Client: The target is a Porphyromonas T9SS type A sorting domain-containing protein, possibly just one domain: MSSIIATGEEPSEEERDEPKEFNEILGDTQIRLYPNSVESVLTISIGSLEDKGKYAIFNMHGSLVLQGSLNHGDTKVDMSRLPAGNYAMRLFIGKEQSTWKIIKK

The starting antibody Fv is: VH: EVQLVESGGGLVQPGGSLRLSCAASGFTLSSYYIHWVRQAPGKGLEWVASIDTEDGSTSYADSVKGRFTISADTSKNTAYLQMNSLRAEDTAVYYCARGEYDEQIDVYYDRDLAYWGQGTLVTVSS VL: DIQMTQSPSSLSASVGDRVTITCRASQSINYDLAWYQQKPGKAPKLLIYSTILRQSGVPSRFSGSRSGTDFTLTISSLQPEDFATYYCQQTRRLPLTFGQGTKVEIK

In silico complex, binder last:
Amino acid sequence: MSSIIATGEEPSEEERDEPKEFNEILGDTQIRLYPNSVESVLTISIGSLEDKGKYAIFNMHGSLVLQGSLNHGDTKVDMSRLPAGNYAMRLFIGKEQSTWKIIKK
Amino acid sequence: EVQLVESGGGLVQPGGSLRLSCAASGFTLSSYYIHWVRQAPGKGLEWVASIDTEDGSTSYADSVKGRFTISADTSKNTAYLQMNSLRAEDTAVYYCARGEYDEQIDVYYDRDLAYWGQGTLVTVSS
Amino acid sequence: DIQMTQSPSSLSASVGDRVTITCRASQSINYDLAWYQQKPGKAPKLLIYSTILRQSGVPSRFSGSRSGTDFTLTISSLQPEDFATYYCQQTRRLPLTFGQGTKVEIK
């Protein structure tokens, strides 16, 4: 909706035909998160997982709304019942941690 | 109540040594990271060192590496900072700090420093 | 190492003002950033972690946001107890690094 008004903020390239995703290397672990704007399911894709992994999702008031274990490969997080809005997801893998903003449509 | 109390600060000559203590109460030290963060007079915050009390692993700022040693004695519920080869630029208030434990998800927030001691002053001057 | 550049170094404001403080990271840290408040003679107090989450007991007038590697702490309506120095800190990796601080003074 308001993204039409913000069309001047499109990436300078072209990921329009694919879901946007976040990529990072946390310690020795490659992590992909997609889509970055979620209608129902967020996928957390882990390349190699040697240590225990967890995720936790918090609303903007700081309340825990979802949690679970991370899997080698894909972890599917069902966000379909969450209200639209912004969420913070924290990932914990071994001694490493990372925080991501997730937009739920 | 979670408390951290630093002690052992004082006046020391350049090249001297000092050992700081961080006495913990209201929690058991094991399983937490303990950090030392310092603040020179009128200046900002600088991380100094960390120890993972679970496995004993340590990390140091480049400015103190080789001179300072962080350790923990879980039987005394106390962490330590041994400071050797002290320099004038080491003059600061030294804080110890700890992150939060989230019971809902059973994780330790190691790097979000929720609890701090009151600090102890180290002055390095001839 | 990840450098944190904080601005302004100081500002003057009146009770009721909206105050913003900015912190820039030298590389991507995702949302791994904390904000601290420090009053003279006291230890720092954690206000915000993960860029956007308030620590327990922190008033709702404090909020955080991110645009790329630029992070903002906002105080929506400054109160007398908010006159202090504020620091950002990246929590992404060791060595932990802080911004140089922003002193918020009474106008």
């Amino acid at each position: 909706m308001s993204s039409i008004i913000a069309t001047g903020e499109e990436p300078s390239e072209e990921e329009r035909d694919e879901p946007k995703e976040f990529n990072e290397i946390l310690g020795d672990t490659q992590i992909r998160l997609y889509p970055n704007s979620v209608e129902s399911v967020l996928t957390i894709s882990i390349g190699s997982l040697e240590d225990k992994g967890k995720y936790a999702i918090f609303n903007m008031h700081g309340s825990l709304v979802l949690q679970g274990s991370l899997n080698h490969g894909d972890t599917k997080v069902d966000m379909s019942r969450l209200p639209a809005g912004n969420y913070a997801m924290r990932l914990f893998i071994g001694k490493e941690q990372s925080t991501w903003k997730i937009i739920k449509k | 109540e979670v408390q951290l109390v630093e002690s052992g600060g004082g006046l020391v000559q350049p090249g001297g040594s000092l050992r700081l203590s961080c006495a913990a109460s209201g929690f058991t030290l094991s399983s937490y990271y303990i950090h030392w963060v310092r603040q020179a007079p009128g200046k900002g915050l600088e991380w100094v060192a960390s120890i993972d009390t679970e496995d004993g692993s340590t990390s140091y700022a480049d400015s103190v590496k080789g001179r300072f040693t962080i350790s923990a004695d879980t039987s005394k519920n106390t962490a330590y900072l041994q400071m050797n080869s002290l320099r004038a630029e080491d003059t600061a208030v030294y804080y110890c700090a700890r992150g939060e434990y989230d019971e809902q998800i059973d994780v330790y927030y190691d790097r979000d420093l929720a609890y701090w001691g009151q600090g102890t002053l180290v002055t390095v001057s001839s | 190492d990840i450098q944190m550049t904080q601005s302004p170094s100081s500002l003057s404001a009146s009770v009721g003002d909206r105050v913003t403080i900015t912190c820039r990271a030298s590389q991507s840290i995702n949302y791994d950033l904390a904000w601290y408040q420090q009053k003279p003679g006291k230890a720092p107090k954690l206000l915000i972690y993960s860029t956007i989450l308030r620590q327990s007991g922190v008033p709702s007038r404090f909020s955080g946001s991110r645009s790329g590697t630029d992070f903002t702490l906002t105080i929506s309506s400054l109160q007398p107890e908010d006159f202090a120095t504020y620091y950002c800190q990246q929590t992404r990796r060791l060595p932990l690094t802080f911004g140089q601080g922003t002193k918020v003074e009474i106008k």

Where does it sit?

Consultant: On a set of strands and their adjoining loops. Every structure and outcome here is computed, and none is measured. HC and LC mark the binder's heavy and light chains, each numbered sequentially; residues without a chain label are the target's.

CDR-H2 meets Lys95, while CDR-H3 reaches Leu64, Arg90 and Phe92. The LC lies along Ser98 to Lys101, covers Phe58, Met60 and Ala88, and pairs a charge with Glu24.

Client: What comes of leucine in place of HC Ile105, proline in place of HC Tyr109 and aspartate in place of LC Ser50?

Consultant: The mutant ranks about level, so the starting design stays. The CDR-L2 aspartate gains a salt bridge to Arg90, but both CDR-H3 replacements lose contact with Phe92. The binder also shifts, and the gains and losses may cancel.

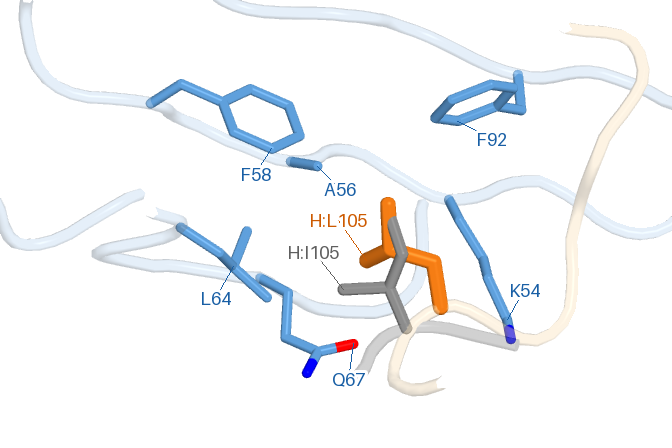
Leucine in place of HC Ile105 near Ala56, Leu64 and Phe92, with the old side chain gray, the new one orange and target residues blue. Each close-up shows one of several predicted models, with close polar atoms joined by dashes; a bond that most other predictions lack is treated as absent in the text.

Client: And proline in place of LC Arg54?

Consultant: It ranks higher and becomes the best design so far. This CDR-L2 arginine has no lasting contact, whereas proline rests against His61. That packing, perhaps with a stiffer loop, plausibly explains the gain.

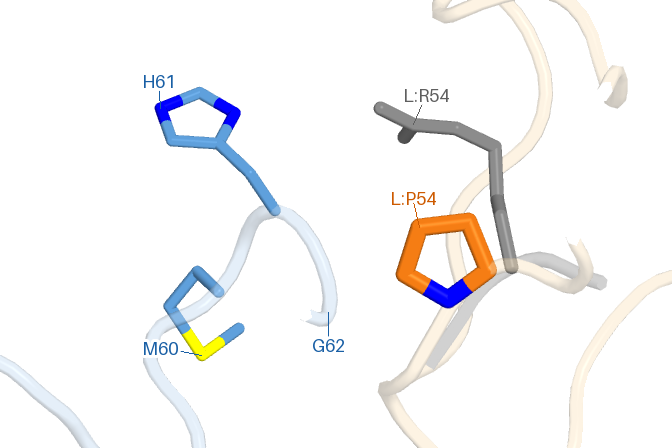
Proline in place of LC Arg54, beside Met60, His61 and Gly62.

Client: What about asparagine in place of HC Tyr109, phenylalanine in place of HC Asp112 and arginine in place of LC Asp32?

Consultant: They are predicted to weaken binding greatly and are dropped. Phenylalanine forfeits the salt bridge to Arg90, and asparagine hydrogen-bonds to Arg90 but leaves Phe92. In CDR-L1, arginine reaches Glu24 at the cost of aspartate's hydrogen bonds to Thr99. Any of these losses could matter.

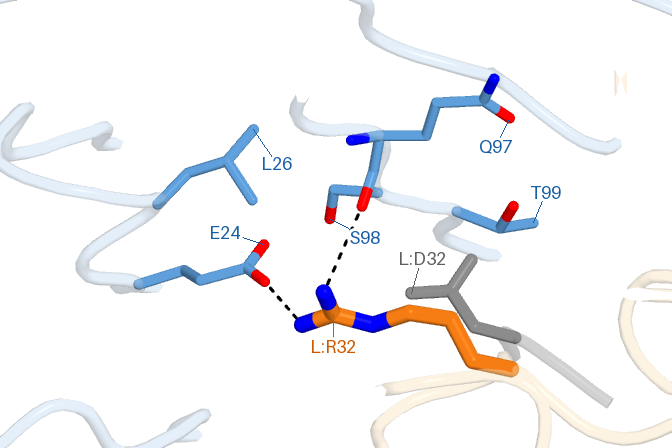
Arginine in place of LC Asp32, with Glu24, Gln97, Ser98 and Thr99.

Client: How about tyrosine in place of both HC Asp52 and HC Asp102, with aspartate in place of HC Gln104?

Consultant: This mutant ranks lower. HC Tyr52 lies against Lys95 without pairing its charge, and HC Tyr102 finds no steady partner. The shorter HC Asp104 gives up Leu64 packing and a backbone hydrogen bond to Gln67, suggesting a looser CDR-H3.

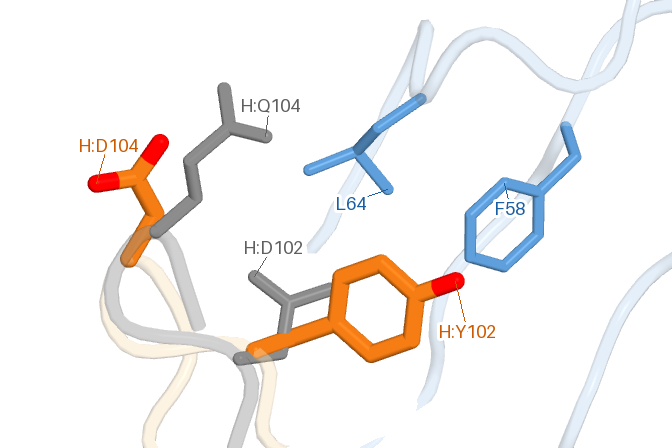
Aspartate in place of HC Gln104 and tyrosine in place of HC Asp102, with Phe58 and Leu64.

Client: Take isoleucine in place of HC Tyr109, glutamate in place of HC Asp112 and lysine in place of LC Arg92.

Consultant: Together they are predicted to strengthen binding, and all three carry forward. Isoleucine keeps Phe92 while leaving Arg90, which glutamate still bridges. The CDR-L3 lysine preserves the links to Glu24 and Ser98. Both charge pairs survive, but several hydrogen bonds disappear, so the contacts don't explain the gain.

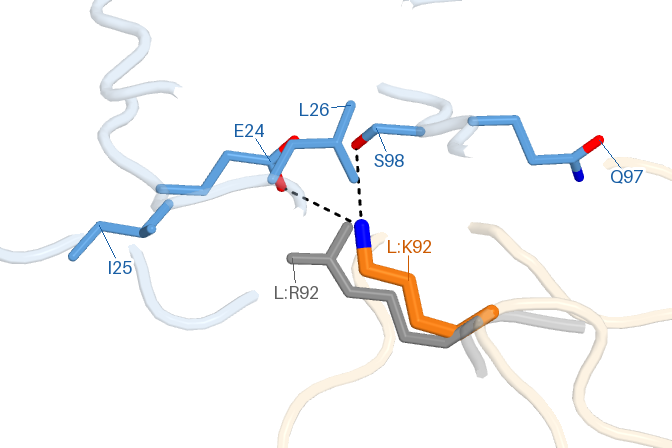
Lysine in place of LC Arg92, near Glu24, Ile25 and Ser98.

Client: What of arginine in place of HC Asp55, valine in place of HC Ile109 and isoleucine in place of LC Leu53?

Consultant: That ranks lower. Both CDR-H2 salt bridges to Lys95 vanish, along with the hydrogen bond from HC Ser57, plausibly because arginine repels the lysine. Valine retains Phe92, while the LC isoleucine trades Met60 for Gly62 and may share the blame.

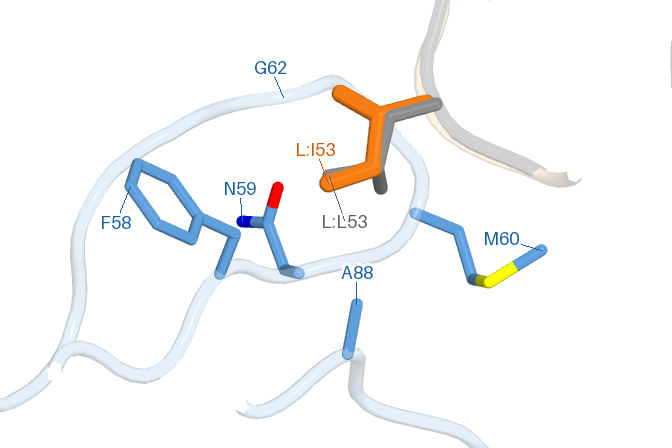
Isoleucine in place of LC Leu53, among Phe58, Met60, Gly62 and Ala88.

Client: Suppose we have tyrosine in place of HC Ser57, histidine in place of LC Asn30 and glutamate in place of LC Tyr31.

Consultant: Binding is predicted to weaken. Tyrosine loses serine's hydrogen bond to Lys95, and histidine loses asparagine's to Ser98. Glutamate keeps the backbone pairing with Thr99, so the lost polar contacts are the more visible suspects.

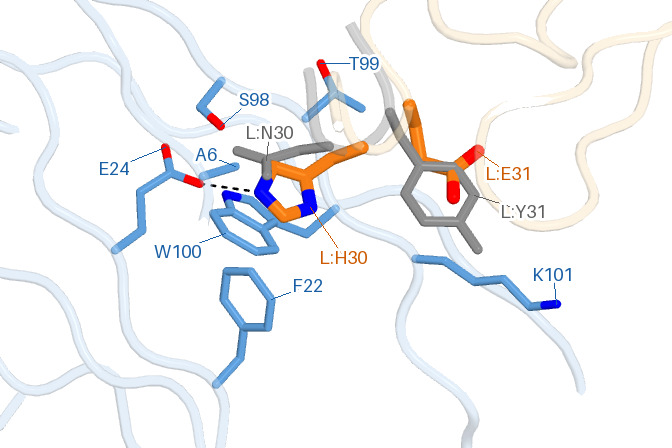
Glutamate in place of LC Tyr31 and histidine in place of LC Asn30, with Glu24 and Ser98 to Lys101.

Client: And methionine in place of HC Ile105, proline in place of HC Ile109 and aspartate in place of LC Asn30?

Consultant: The combination ranks lower. Methionine extends its packing to Lys54 and Tyr55, and proline still meets Phe92. However, aspartate puts a negative charge beside Glu24, and that repulsion may outweigh the extra packing.

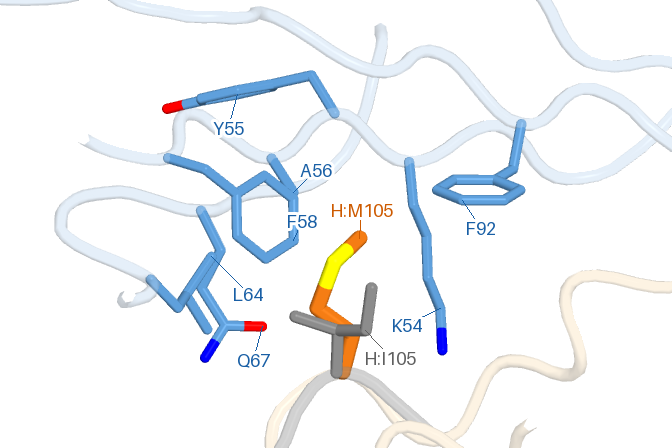
Methionine in place of HC Ile105, with Lys54, Tyr55, Ala56 and Phe92.

Client: What about proline in place of LC Ser28, methionine in place of LC Tyr49 and tyrosine in place of LC Ile52?

Consultant: The ranking hardly moves, and none is kept. Proline drops a hydrogen bond to the Gly8 backbone, and the framework methionine, like its predecessor, only grazes Arg90. Tyrosine holds Met60 and Lys101 but loses Ala88, apparently at little cost.

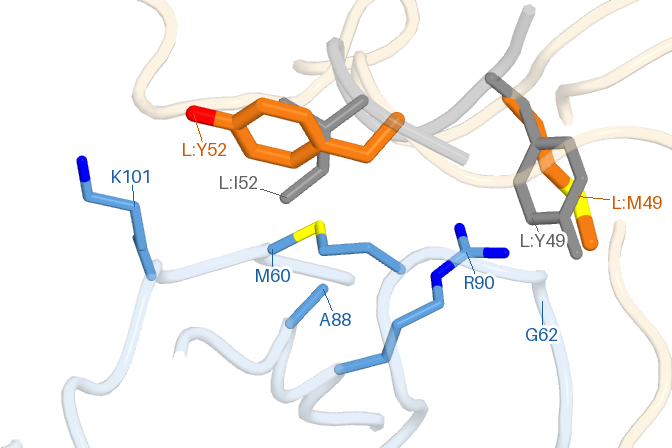
Tyrosine in place of LC Ile52 and methionine in place of LC Tyr49, near Met60, Ala88, Arg90 and Lys101.

Client: How do tryptophan in place of HC Tyr33, leucine in place of HC Asp52 and leucine in place of LC Ile52 fare?

Consultant: About the same as the best design so far, which stays. Neither new HC residue holds the target, so one salt bridge to Lys95 seems dispensable in this setting. The LC leucine keeps Met60 and Lys101 without Ala88.

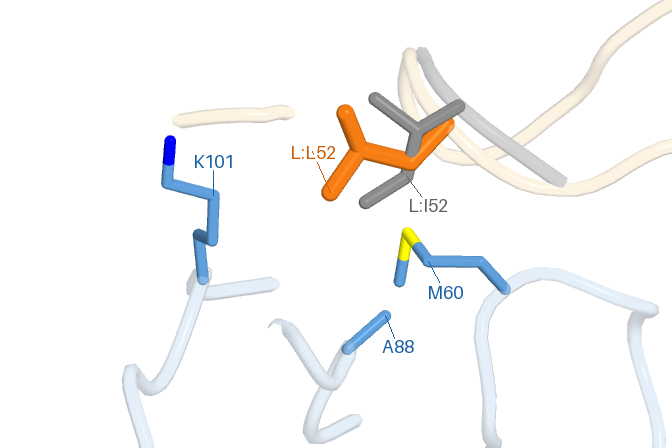
Leucine in place of LC Ile52, with Met60, Ala88 and Lys101.

Client: Consider tryptophan in place of LC Tyr31, threonine in place of LC Ile52 and histidine in place of LC Thr91.

Consultant: Predicted binding is essentially unchanged, so these are set aside. Tryptophan's larger ring adds Phe22, while the small threonine retains only Met60, and histidine merely brushes the target. Packing gained in one loop may offset packing lost in another.

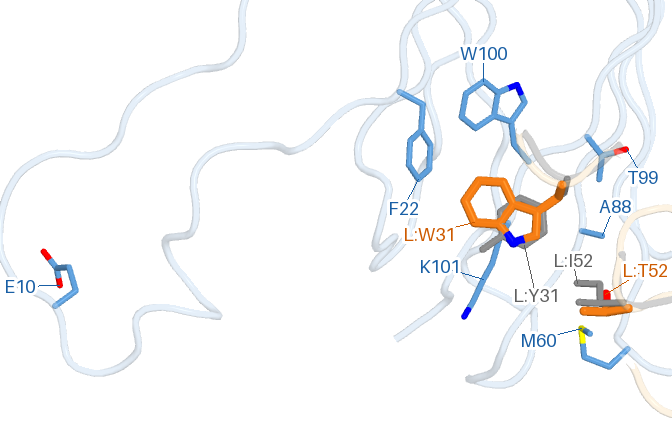
Tryptophan in place of LC Tyr31 and threonine in place of LC Ile52, with Phe22, Met60, Trp100 and Lys101.

Client: What about isoleucine in place of HC Asp102, aspartate in place of LC Tyr31 and methionine in place of LC Ile52?

Consultant: This mutant ranks higher and is now the best design so far. Aspartate keeps the pairing with Thr99 and adds a hydrogen bond to the Lys101 backbone. Flexible methionine preserves packing with Met60, Ala88 and Lys101, while HC residue 102 still only skims Phe58. The new bond may help, but no replacement is isolated, and some contacts elsewhere go, including the salt bridge from HC Arg111 to Glu96.

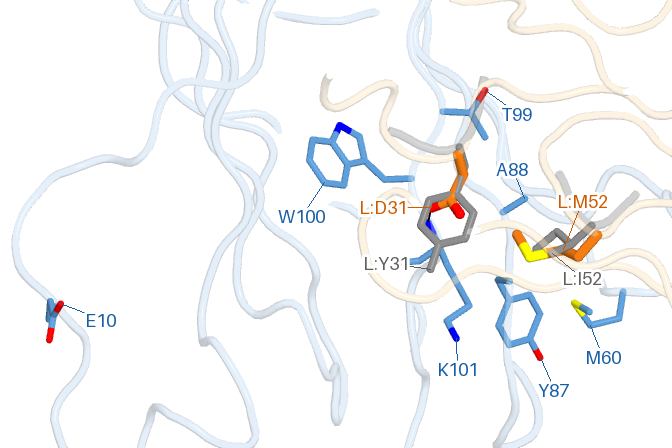
Aspartate in place of LC Tyr31 and methionine in place of LC Ile52, with Met60, Ala88, Thr99 and Lys101.

Client: And serine in place of HC Arg111?

Consultant: It ranks level, and arginine stays. Serine loses the hydrogen bond to the Lys95 backbone and makes only glancing contacts, so that bond probably contributes little.

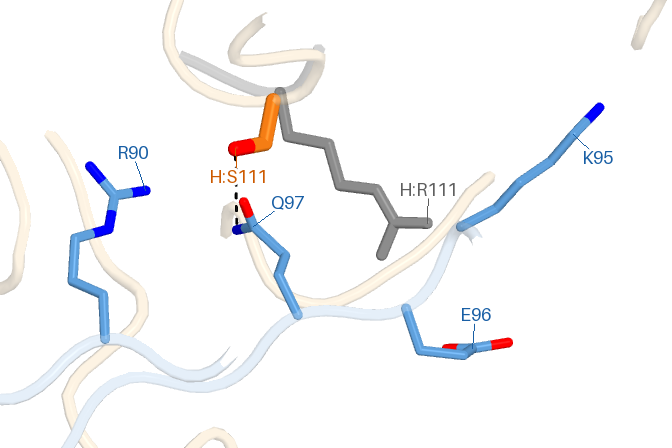
Serine in place of HC Arg111, near Arg90, Lys95, Glu96 and Gln97.

Client: What follows from tyrosine in place of LC Asn30, phenylalanine in place of LC Tyr49 and alanine in place of LC Lys92?

Consultant: A far lower ranking. Tyrosine and alanine remove both positions' polar links to Glu24 and Ser98, including the salt bridge. Tyrosine now covers Glu24 without pairing with it, likely a costly arrangement for a charged group. Phenylalanine's new contact with Arg90 doesn't rescue the mutant.

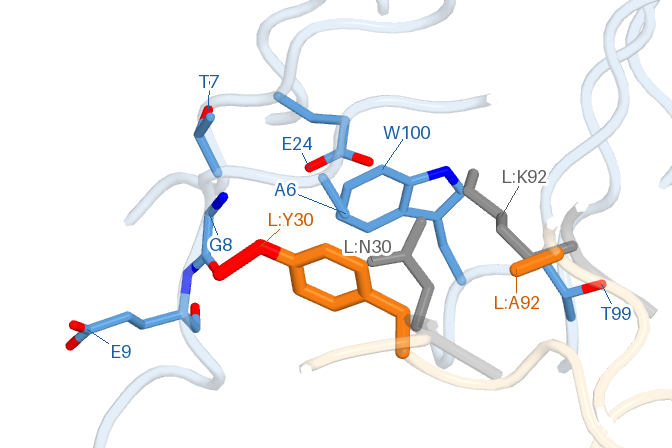
Tyrosine in place of LC Asn30 and alanine in place of LC Lys92, with Glu24, Thr99 and Trp100.

Client: How about leucine in place of HC Asp106, arginine in place of HC Asp110 and methionine in place of LC Leu53?

Consultant: There is no clear change, so none carries forward. Arginine gains hydrogen bonds with Lys95 and Gln97, but leucine loses the backbone bond to Lys54 and methionine leaves Phe58. It looks like an even trade.

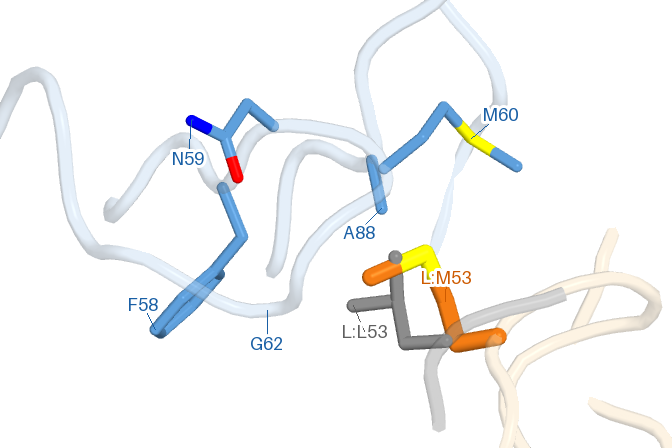
Methionine in place of LC Leu53, with Phe58, Met60 and Ala88.

Client: And proline in place of HC Ile105, phenylalanine in place of LC Asp32 and serine in place of LC Arg93?

Consultant: They are predicted to weaken binding sharply. Proline keeps the backbone bond to Lys54, and LC residue 93 has no stable contact either way. Phenylalanine cannot supply aspartate's hydrogen bonds to Thr99, making it the likeliest cause, though proline may also strain CDR-H3.

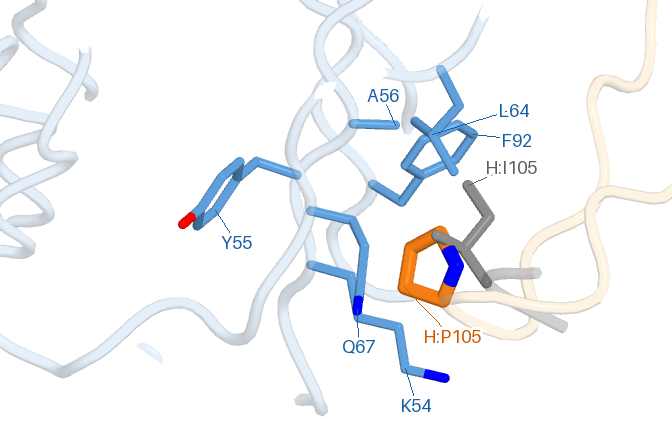
Proline in place of HC Ile105, near Lys54, Ala56 and Gln67.

Client: What does glutamate in place of HC Ser57 do?

Consultant: It ranks about the same, and serine remains. The hydrogen bond to Lys95 becomes a salt bridge, but HC Asp52 and HC Asp55 already pair with that lysine, so another acid may be redundant.

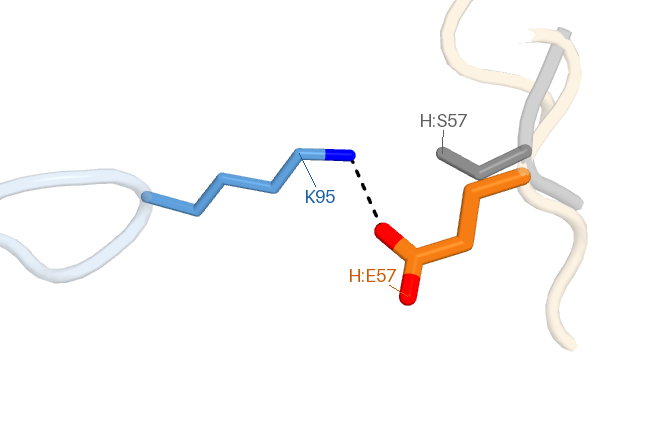
Glutamate in place of HC Ser57, beside Lys95.

Client: Which design is best overall?

Consultant: The one with HC Ile102, HC Ile109, HC Glu112, LC Asp31, LC Met52, LC Pro54 and LC Lys92. It ranks far higher than the start, and its interface is predicted with confidence.

Its sequence is: VH: EVQLVESGGGLVQPGGSLRLSCAASGFTLSSYYIHWVRQAPGKGLEWVASIDTEDGSTSYADSVKGRFTISADTSKNTAYLQMNSLRAEDTAVYYCARGEYIEQIDVYIDRELAYWGQGTLVTVSS VL: DIQMTQSPSSLSASVGDRVTITCRASQSINDDLAWYQQKPGKAPKLLIYSTMLPQSGVPSRFSGSRSGTDFTLTISSLQPEDFATYYCQQTKRLPLTFGQGTKVEIK

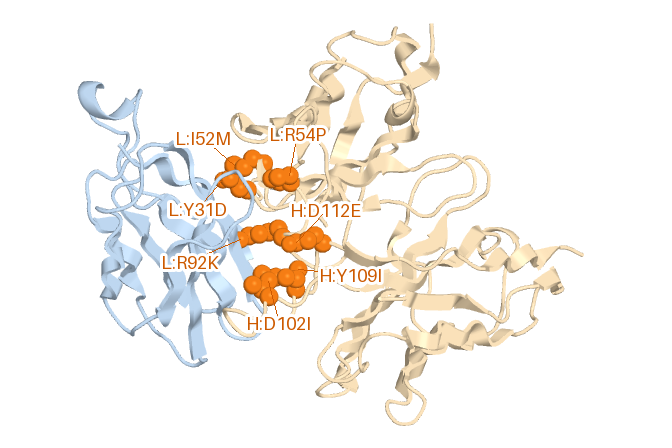
The whole final complex, with the target pale blue, the binder pale orange and side chains that differ from the start as orange spheres.

Client: So what does this target want from a binder?

Consultant: The predictions favor small polar residues along Ser98 to Lys101: LC Asn30 for Glu24 and Ser98, LC Asp31 for the target backbone and LC Asp32 for Thr99. They also favor complementary charges, with LC Lys92 facing Glu24, an acid at HC 112 facing Arg90 and an acidic CDR-H2 around Lys95.

Nonpolar side chains suit the rest: HC Ile109 on Phe92, LC Met52 and LC Leu53 over Met60 and Ala88, and LC Pro54 on His61. Only that proline's benefit is isolated.

Judging from the combined mutants, avoid bulky residues at LC 32, a positive charge at HC 55, an acid at LC 30, and stripping Glu24 or Arg90 of their charged partners.